Changing a minibinder against an AAA+ ATPase domain-containing protein from Phenylobacterium sp.

Target sequence: MGELLSSSWIDRHLNLVISGSTGTGKTWLACAIGVQAIRNGFPVSYHRVGTLLEDMQLAHIDGSIVKMRNSLSKPPLLILDDFGASTLNDRNKQDLFDIVEARGERASTIIAGQLHWEEWHSYLGAPHLADAIVDRVVHRAHKLDLRGESLRQVLGRDA

Starting binder: QTLEERLEELGRRYKELLEENGDPEILDDIQSELARLVLQFAAEDGDFEEYIRMFDELFDAYQ

Predicted starting complex, target first:
């Protein structure tokens, strides 16, 4: 946990995946890490995934989608919260891939949600796209599962 | 309503609901709103350490 609060993983462009059921503190943890990243000089952008994808659907209609994807690719840290909470259509899945693809080499992403990362392939359901998203996010991610641990234990774990 | 006033209101509601053994989904909704507001306040040159301490206190109560 000390590494996550030091923000060194953001310089290395690693990701963070946080899973946990309702009430386990995953949003608090993601935001605490985000506030610390701001203190350490890294701009941060935060979105709930469902709201972001709805906004992207509107951006496709009004022609602003390229500008929106560019703005999502730039922050050194992007926090996507509530992943897995809603049913995704094919456009949503493509939009998620486009964000992750644009960021995968140069920027860090936190994805937080109830869904454990081993379940993402089944949830995304489009095999090639799901494999591509999982490969770009999870392969180079710190992974935290809050089901069996208190947040105090996770935050207090020494390096 | 200022960001600070909104944060204090949500924090108070969160503690009250937690003491009443409230619905976890409602607690998560308040927590999510608090999280967004804290990030917004931090980006607007707020006192990071006071808000981190507030998160730690609610975090301890949450567990």
């Amino acid at each position: 946990m000390g590494e996550l609060l030091s923000s060194s993983w953001i310089d290395r462009h690693l990701n963070l995946v946080i899973s946990g059921s309702t009430g386990t503190g995953k949003t608090w943890l993601a935001c605490a890490i985000g506030v610390q990243a701001i203190r350490n000089g890294f701009p941060v952008s935060y979105h709930r995934v469902g709201t972001l994808l709805e906004d992207m659907q509107l951006a496709h209609i009004d022609g602003s989608i390229v500008k929106m994807r560019n703005s999502l690719s730039k922050p050194p840290l992007l926090i996507l919260d509530d992943f897995g909470a809603s049913t995704l259509n094919d456009r949503n899945k493509q939009d998620l891939f486009d964000i992750v693809e644009a960021r995968g080499e140069r920027a860090s992403t936190i994805i937080a949600g109830q869904l454990h990362w081993e379940e993402w392939h089944s949830y995304l359901g489009a095999p090639h796209l799901a494999d591509a998203i999982v490969d770009r996010v999870v392969h180079r991610a710190h992974k935290l599962d809050l089901r069996g641990e208190s947040l105090r234990q996770v935050l207090g774990r020494d390096a | 309503q200022t960001l600070e006033e909104r944060l204090e209101e949500l924090g108070r509601r969160y503690k009250e609901l937690l003491e009443e053994n409230g619905d976890p989904e409602i607690l998560d909704d308040i927590q999510s709103e608090l999280a967004r507001l804290v990030l917004q306040f931090a980006a607007e040159d707020g006192d990071f350490e006071e808000y981190i301490r507030m998160f730690d206190e609610l975090f301890d109560a949450y567990q």

All structures and effects on binding described here were computed, not measured, and may be mistaken.

Variant 1. Binder Asp28, in helix 2, was changed to Asn. Its original contacts were unknown, because the starting design could not be placed reliably on the target. Predicted affinity stayed about the same. Asn28 only grazed target Gly23, and removing the negative charge brought no evident benefit. The starting design remained the current lead.

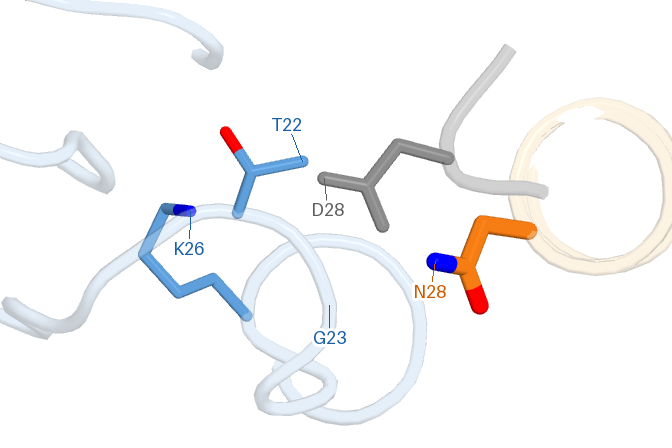
Binder Asp28 to Asn near target Thr22, Gly23 and Lys26, with the old side chain in gray, the new one in orange and target residues in blue. In every panel, a dashed line is a polar contact in that particular model; the text counts only contacts that most of the models share.

Variant 2. Two helix 2 residues without established contacts were changed together, Ala35 to Ser and Ala42 to Phe. The variant was predicted to bind more weakly and was dropped. Its position on the target was also uncertain, so contacts could not show whether the added hydroxyl or the added ring was responsible.

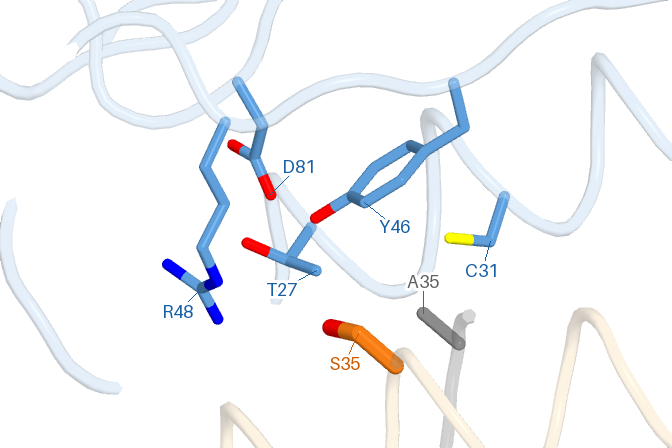
Binder Ala35 to Ser, with target Thr27, Cys31, Tyr46, Arg48 and Asp81.

Variant 3. The change Glu25 to Asp shortened an acidic side chain in helix 2 that had no known partner. Predicted binding was essentially unchanged. The charge was preserved and the binder still found no settled position, so the starting design stayed in place.

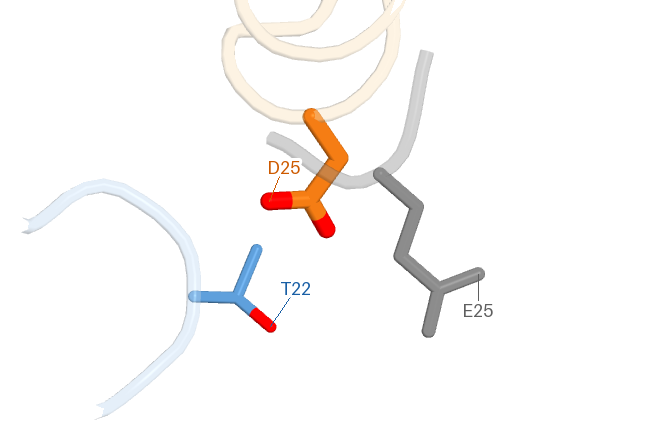
Binder Glu25 to Asp, with target Thr22.

Variant 4. In helix 3, Ile52 to Val was combined with Asp56 to Glu; neither old residue had defined contacts. The modelled interface improved, and this variant became the current lead. Val52 lay against target Val35, a suitable nonpolar partner, while Glu56 made no lasting contact. The smaller valine may have helped the helix settle, but the two contributions could not be separated.

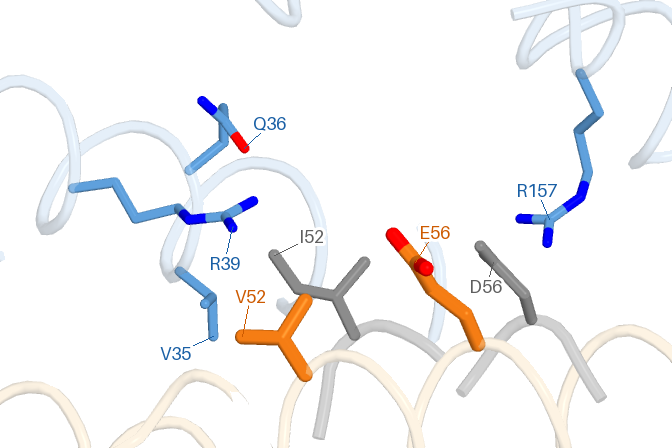
Binder Ile52 to Val and Asp56 to Glu, with target Val35, Gln36, Arg39 and Arg157.

Variant 5. Binder Gly46, a loop residue with no persistent target contact, was changed to Lys. Predicted affinity hardly moved. The lysine did not engage the target either, which probably explains the tolerance. Elsewhere, binder Ser32 met target Thr27 and binder Leu39 met target Cys31, without net benefit. The change was not kept.

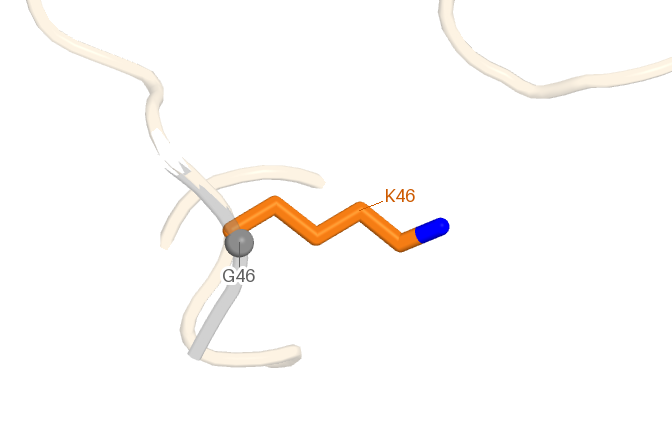
Binder Gly46 to Lys, with no target residue close enough to be drawn.

Variant 6. The change Ala35 to Leu enlarged a helix 2 side chain that rested against target Cys31. It was predicted to impair binding and was discarded. The model no longer placed the binder reliably. An alanine in contact with the target implies a close approach, so there was probably little room for leucine.

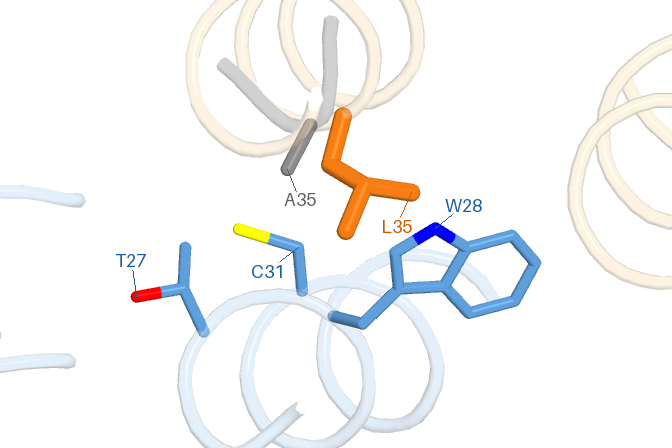
Binder Ala35 to Leu, with target Thr27, Trp28 and Cys31.

Variant 7. At the same spot beside target Cys31, binder Ala35 was changed to Arg. Predicted affinity decreased sharply, and the current lead stood. No dependable binding geometry emerged. Arginine would bring both length and charge into a tight, nonpolar contact, which may be why it fared even worse than leucine.

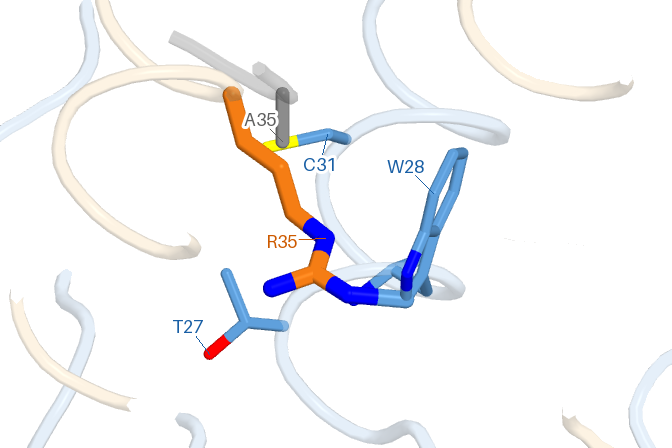
Binder Ala35 to Arg, with target Thr27, Trp28 and Cys31.

Variant 8. Further along helix 2, Ala42 touched target Ile38 and was changed to Tyr. The modelled interface deteriorated greatly, so alanine stayed. With the binder's placement now uncertain, the reason could only be inferred: a large ring may have held helix 2 away from the target helix.

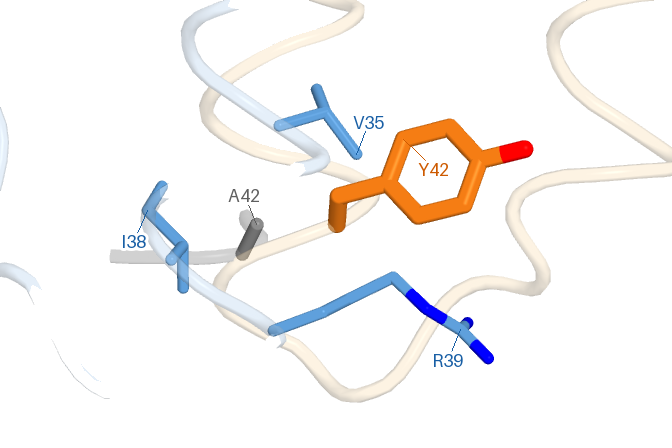
Binder Ala42 to Tyr, with target Val35, Ile38 and Arg39.

Variant 9. Glu25 to Asp was paired with Leu39 to Phe, both in helix 2. Glu25 had no steady partner, whereas Leu39 nestled against target Gly34, Val35 and Tyr46. The pair was predicted to weaken binding and was not kept. The variant had no well-defined position on the target. A poor fit of the rigid ring was the likelier cause, since Asp25 alone had been neutral, though only in the starting design.

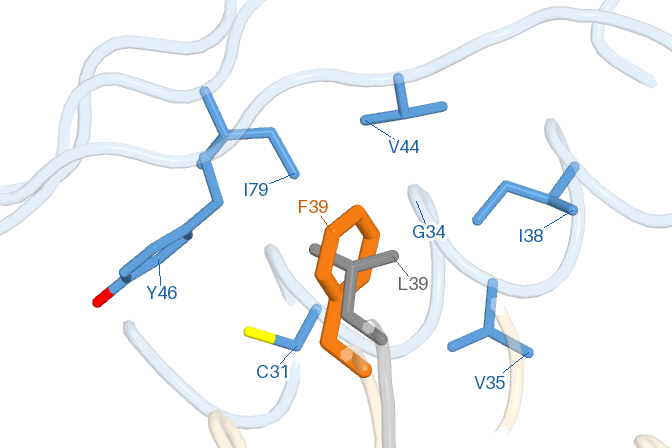
Binder Leu39 to Phe, with target Cys31, Gly34, Val35, Ile38, Val44 and Tyr46.

Variant 10. Binder Leu34, in helix 2 and without a consistent target contact, was changed to Asn. This variant was predicted to bind much more weakly and was rejected. It could not be placed reliably, and no lost contact of Leu34 explained that. Asparagine is polar and forms helices less readily than leucine, so the binder's own fold may have suffered.

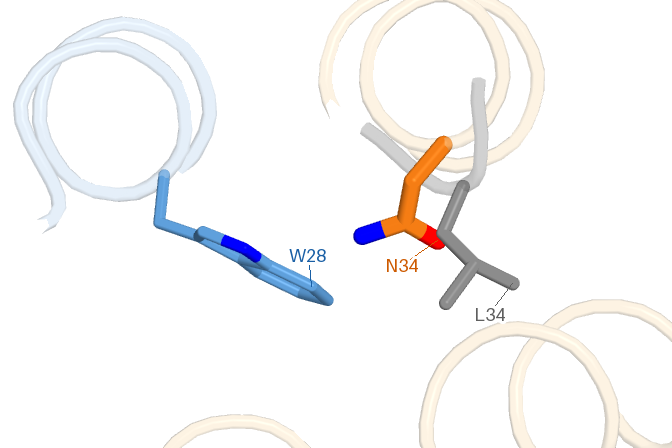
Binder Leu34 to Asn, with target Trp28.

Variant 11. In helix 3, Phe55 lay against target Trp28 and Cys31 and was changed to Ile. Predicted affinity increased greatly, making this the current lead. Ile55 kept both partners and also reached target Ala32 and Val35. Binder Tyr14 now rested on target Trp28 and hydrogen-bonded to it, and binder Gln31 formed a hydrogen bond with target Thr27. Binder Ala35 and Ala42 lost their contacts with target Cys31 and Ile38, respectively. The compact, branched side chain probably fitted the target helix better than the ring and let the whole binder reseat.

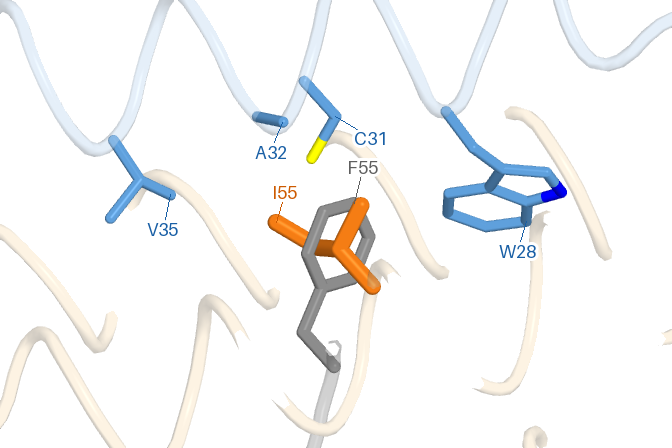
Binder Phe55 to Ile, with target Trp28, Cys31, Ala32 and Val35.

Variant 12. Gln31 to Phe and Ala42 to Phe were made together in helix 2. Gln31 had hydrogen-bonded to target Thr27 and touched target Trp28, while Ala42 now sat against target Val35. The modelled interface deteriorated severely, and neither change was kept. No reliable arrangement remained. Crowding at position 42 would agree with the tyrosine result, leaving the effect of Phe31 itself unknown.

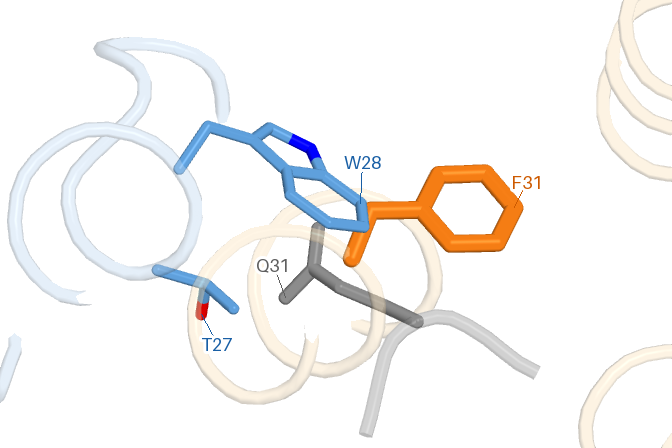
Binder Gln31 to Phe, with the variant laid onto the earlier design's pose, beside target Thr27 and Trp28.

Variant 13. Binder Leu39 was changed to Met. By now the leucine filled a patch formed by Cys31, Gly34, Val35 and Ile38 of the target helix and Val44 and Tyr46 of a target strand. A large decrease in predicted affinity followed, so leucine was retained. The binder's position became uncertain even though methionine is also nonpolar. Together with the phenylalanine variant, this suggested that the patch suited leucine's branched shape in particular.

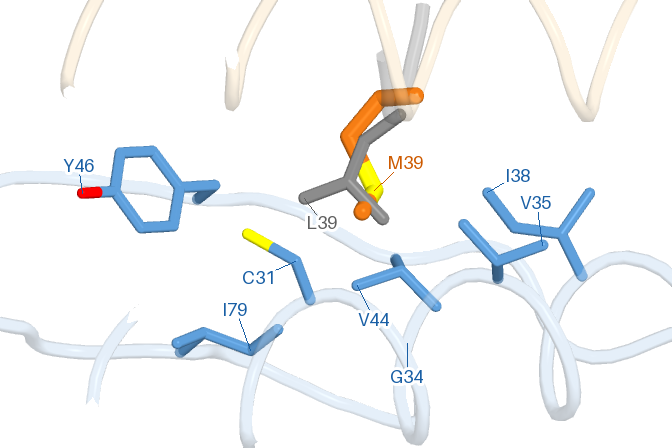
Binder Leu39 to Met, with target Cys31, Gly34, Val35, Ile38, Val44 and Tyr46.

Variant 14. Ala42 to Leu was combined with Glu56 to Phe. Ala42 touched target Val35; Glu56, since the change at position 55, lay along target Leu151 and formed a salt bridge with target Arg152. The variant was predicted to bind far more weakly and was set aside. It had no trustworthy placement. Either added bulk at position 42 or loss of the charge pair could have been responsible.

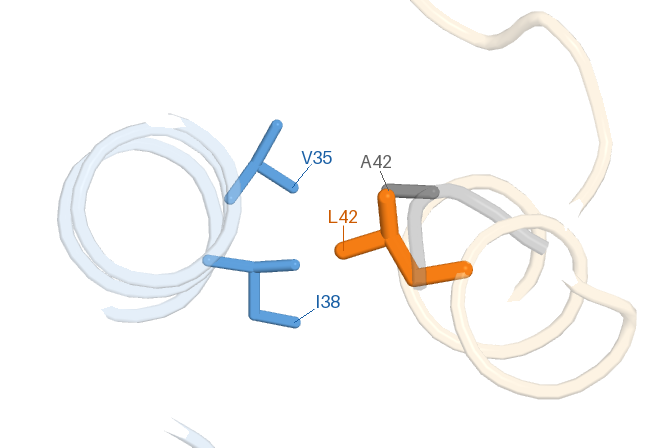
Binder Ala42 to Leu, with target Val35 and Ile38.

Variant 15. Glu56 to Gln, made alone, replaced the binder acid beside target Leu151 and Arg152 with an amide of nearly the same shape. This was predicted to impair binding greatly, and Glu56 stayed. The model lost its defined binding geometry. Because the size was preserved, the likely cause was the missing negative charge opposite target Arg152.

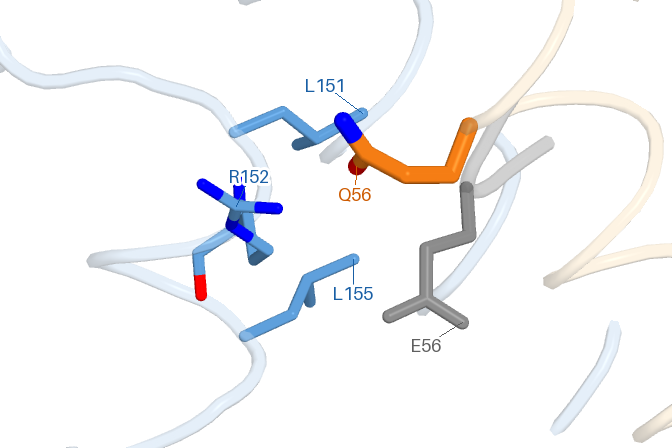
Binder Glu56 to Gln, with target Leu151, Arg152 and Leu155.

Variant 16. Binder Asp28, which in the current lead sat close to the like charge of target Asp82, was changed to Glu. Predicted affinity remained much the same, and the change was not adopted. Glu28 formed a salt bridge with target Arg48 but was still near target Asp82, and binder Tyr62 lost contact with target Trp28. The gain and the penalties may have cancelled.

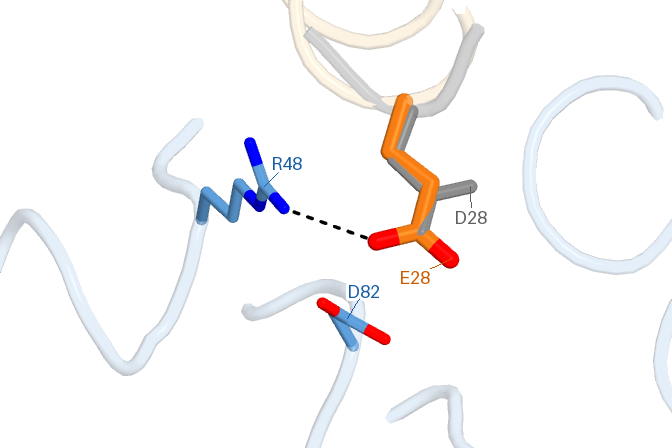
Binder Asp28 to Glu, with target Arg48 and Asp82.

Variant 17. Asp28 to Arg reversed the binder's charge beside target Asp82, while Val38 to Ile enlarged a helix 2 residue touching target Cys31. The variant was predicted to bind more tightly and became the current lead. Arg28 formed a salt bridge with target Asp82, although it also lay against the positive target Arg48. That arginine gained a salt bridge with binder Glu25, and binder Ile38 kept the Cys31 contact. Better charge pairing was a plausible explanation, but the extra nonpolar bulk of Ile38 could also have contributed.

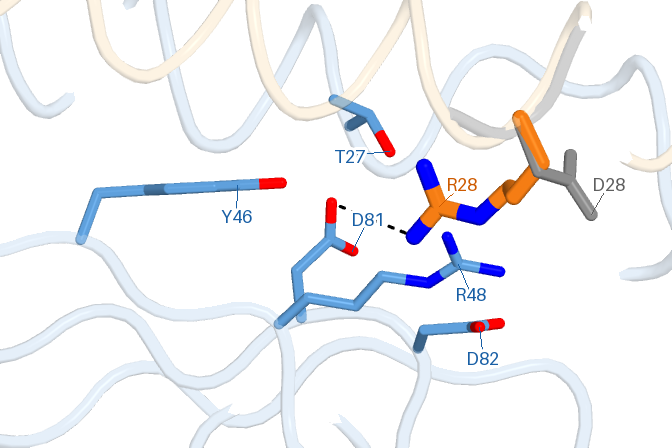
Binder Asp28 to Arg, with target Thr27, Tyr46, Arg48, Asp81 and Asp82.

Variant 18. Ser32 to Trp in helix 2 accompanied Tyr51 to Val in helix 3. The serine had touched target Tyr46 and Arg48, and the tyrosine target Val35. Predicted affinity decreased, so both changes were dropped. Trp32 lay against target Arg48 and Asp82, and Val51 still met target Val35. However, binder Glu25 lost its salt bridge, and binder Ile38 and Leu39 both left target Cys31. The bulky tryptophan may have displaced helix 2, though the smaller residue at position 51 could share the blame.

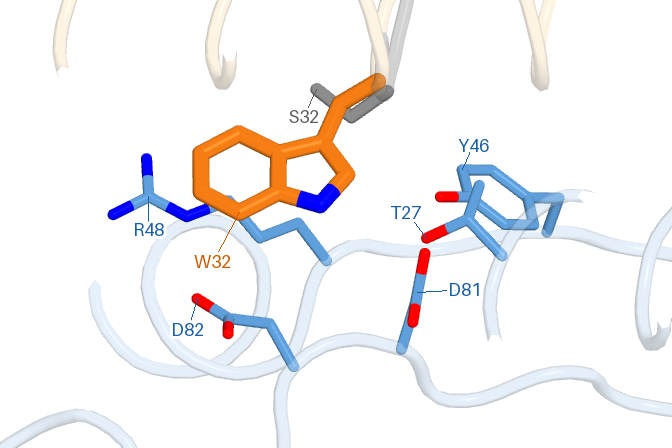
Binder Ser32 to Trp, with target Thr27, Tyr46, Arg48, Asp81 and Asp82.

Variant 19. Binder Gln31, which hydrogen-bonded to target Thr27 and leaned on both that residue and target Trp28, was changed to Met. The modelled interface improved, and the change was kept. Met31 gave up the hydrogen bond and lay against target Trp28 alone. A flexible, nonpolar side chain probably suited the indole ring better than an amide did. In this model, binder Arg28 supplied a hydrogen bond to target Thr27.

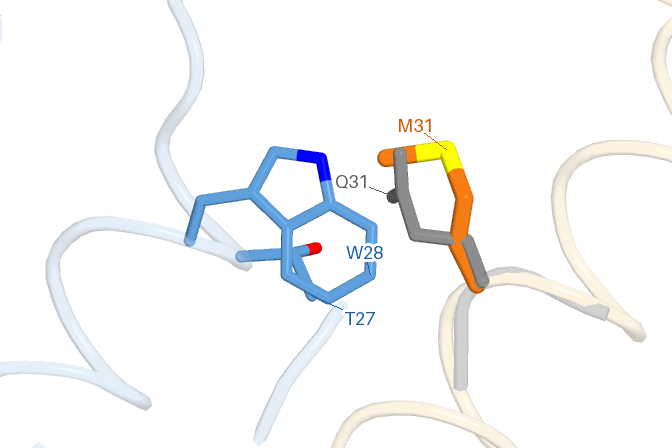
Binder Gln31 to Met, with target Thr27 and Trp28.

Variant 19 was the best design overall, carrying Asp28 to Arg, Gln31 to Met, Val38 to Ile, Ile52 to Val, Phe55 to Ile and Asp56 to Glu. It was predicted to bind far more tightly than the starting design, with a confidently modelled interface.

Final binder: QTLEERLEELGRRYKELLEENGDPEILRDIMSELARLILQFAAEDGDFEEYVRMIEELFDAYQ

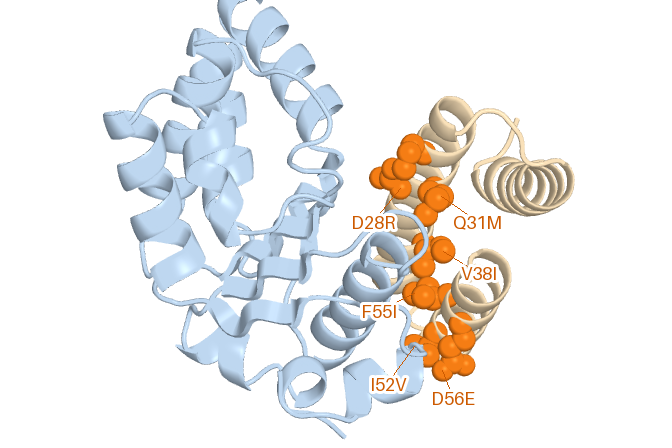
The whole final complex, with the target in pale blue, the binder in pale orange and the side chains that differ from the start as orange spheres.

The predictions favored a closely fitted nonpolar face against the target helix bearing Trp28, Cys31, Val35 and Ile38. Branched aliphatic side chains carried its center: binder Ile55, preferred to phenylalanine, and binder Leu39, preferred to methionine. Binder Tyr14, Met31, Leu34, Leu58, Phe59 and Tyr62 surrounded target Trp28, while binder Phe48 and Tyr51 covered target Val35.

Around this center, the predictions favored complementary charges. The clearest case was an acid at binder position 56, facing target Arg152. In the final model, binder Arg28 also paired with target Asp81 and Asp82, binder Glu25 and Asp29 with target Arg48, and binder Glu49 with target Arg39, although the separate value of these pairs was not established.

The predictions argued against enlarging binder Ala35 or Ala42, where helix 2 approached the target closely, and more tentatively against bulk at Ser32. They also disfavored asparagine in place of Leu34 and removal of the charge at Glu56. At the central positions, the models favored a side chain of matching shape over one that was merely large and hydrophobic.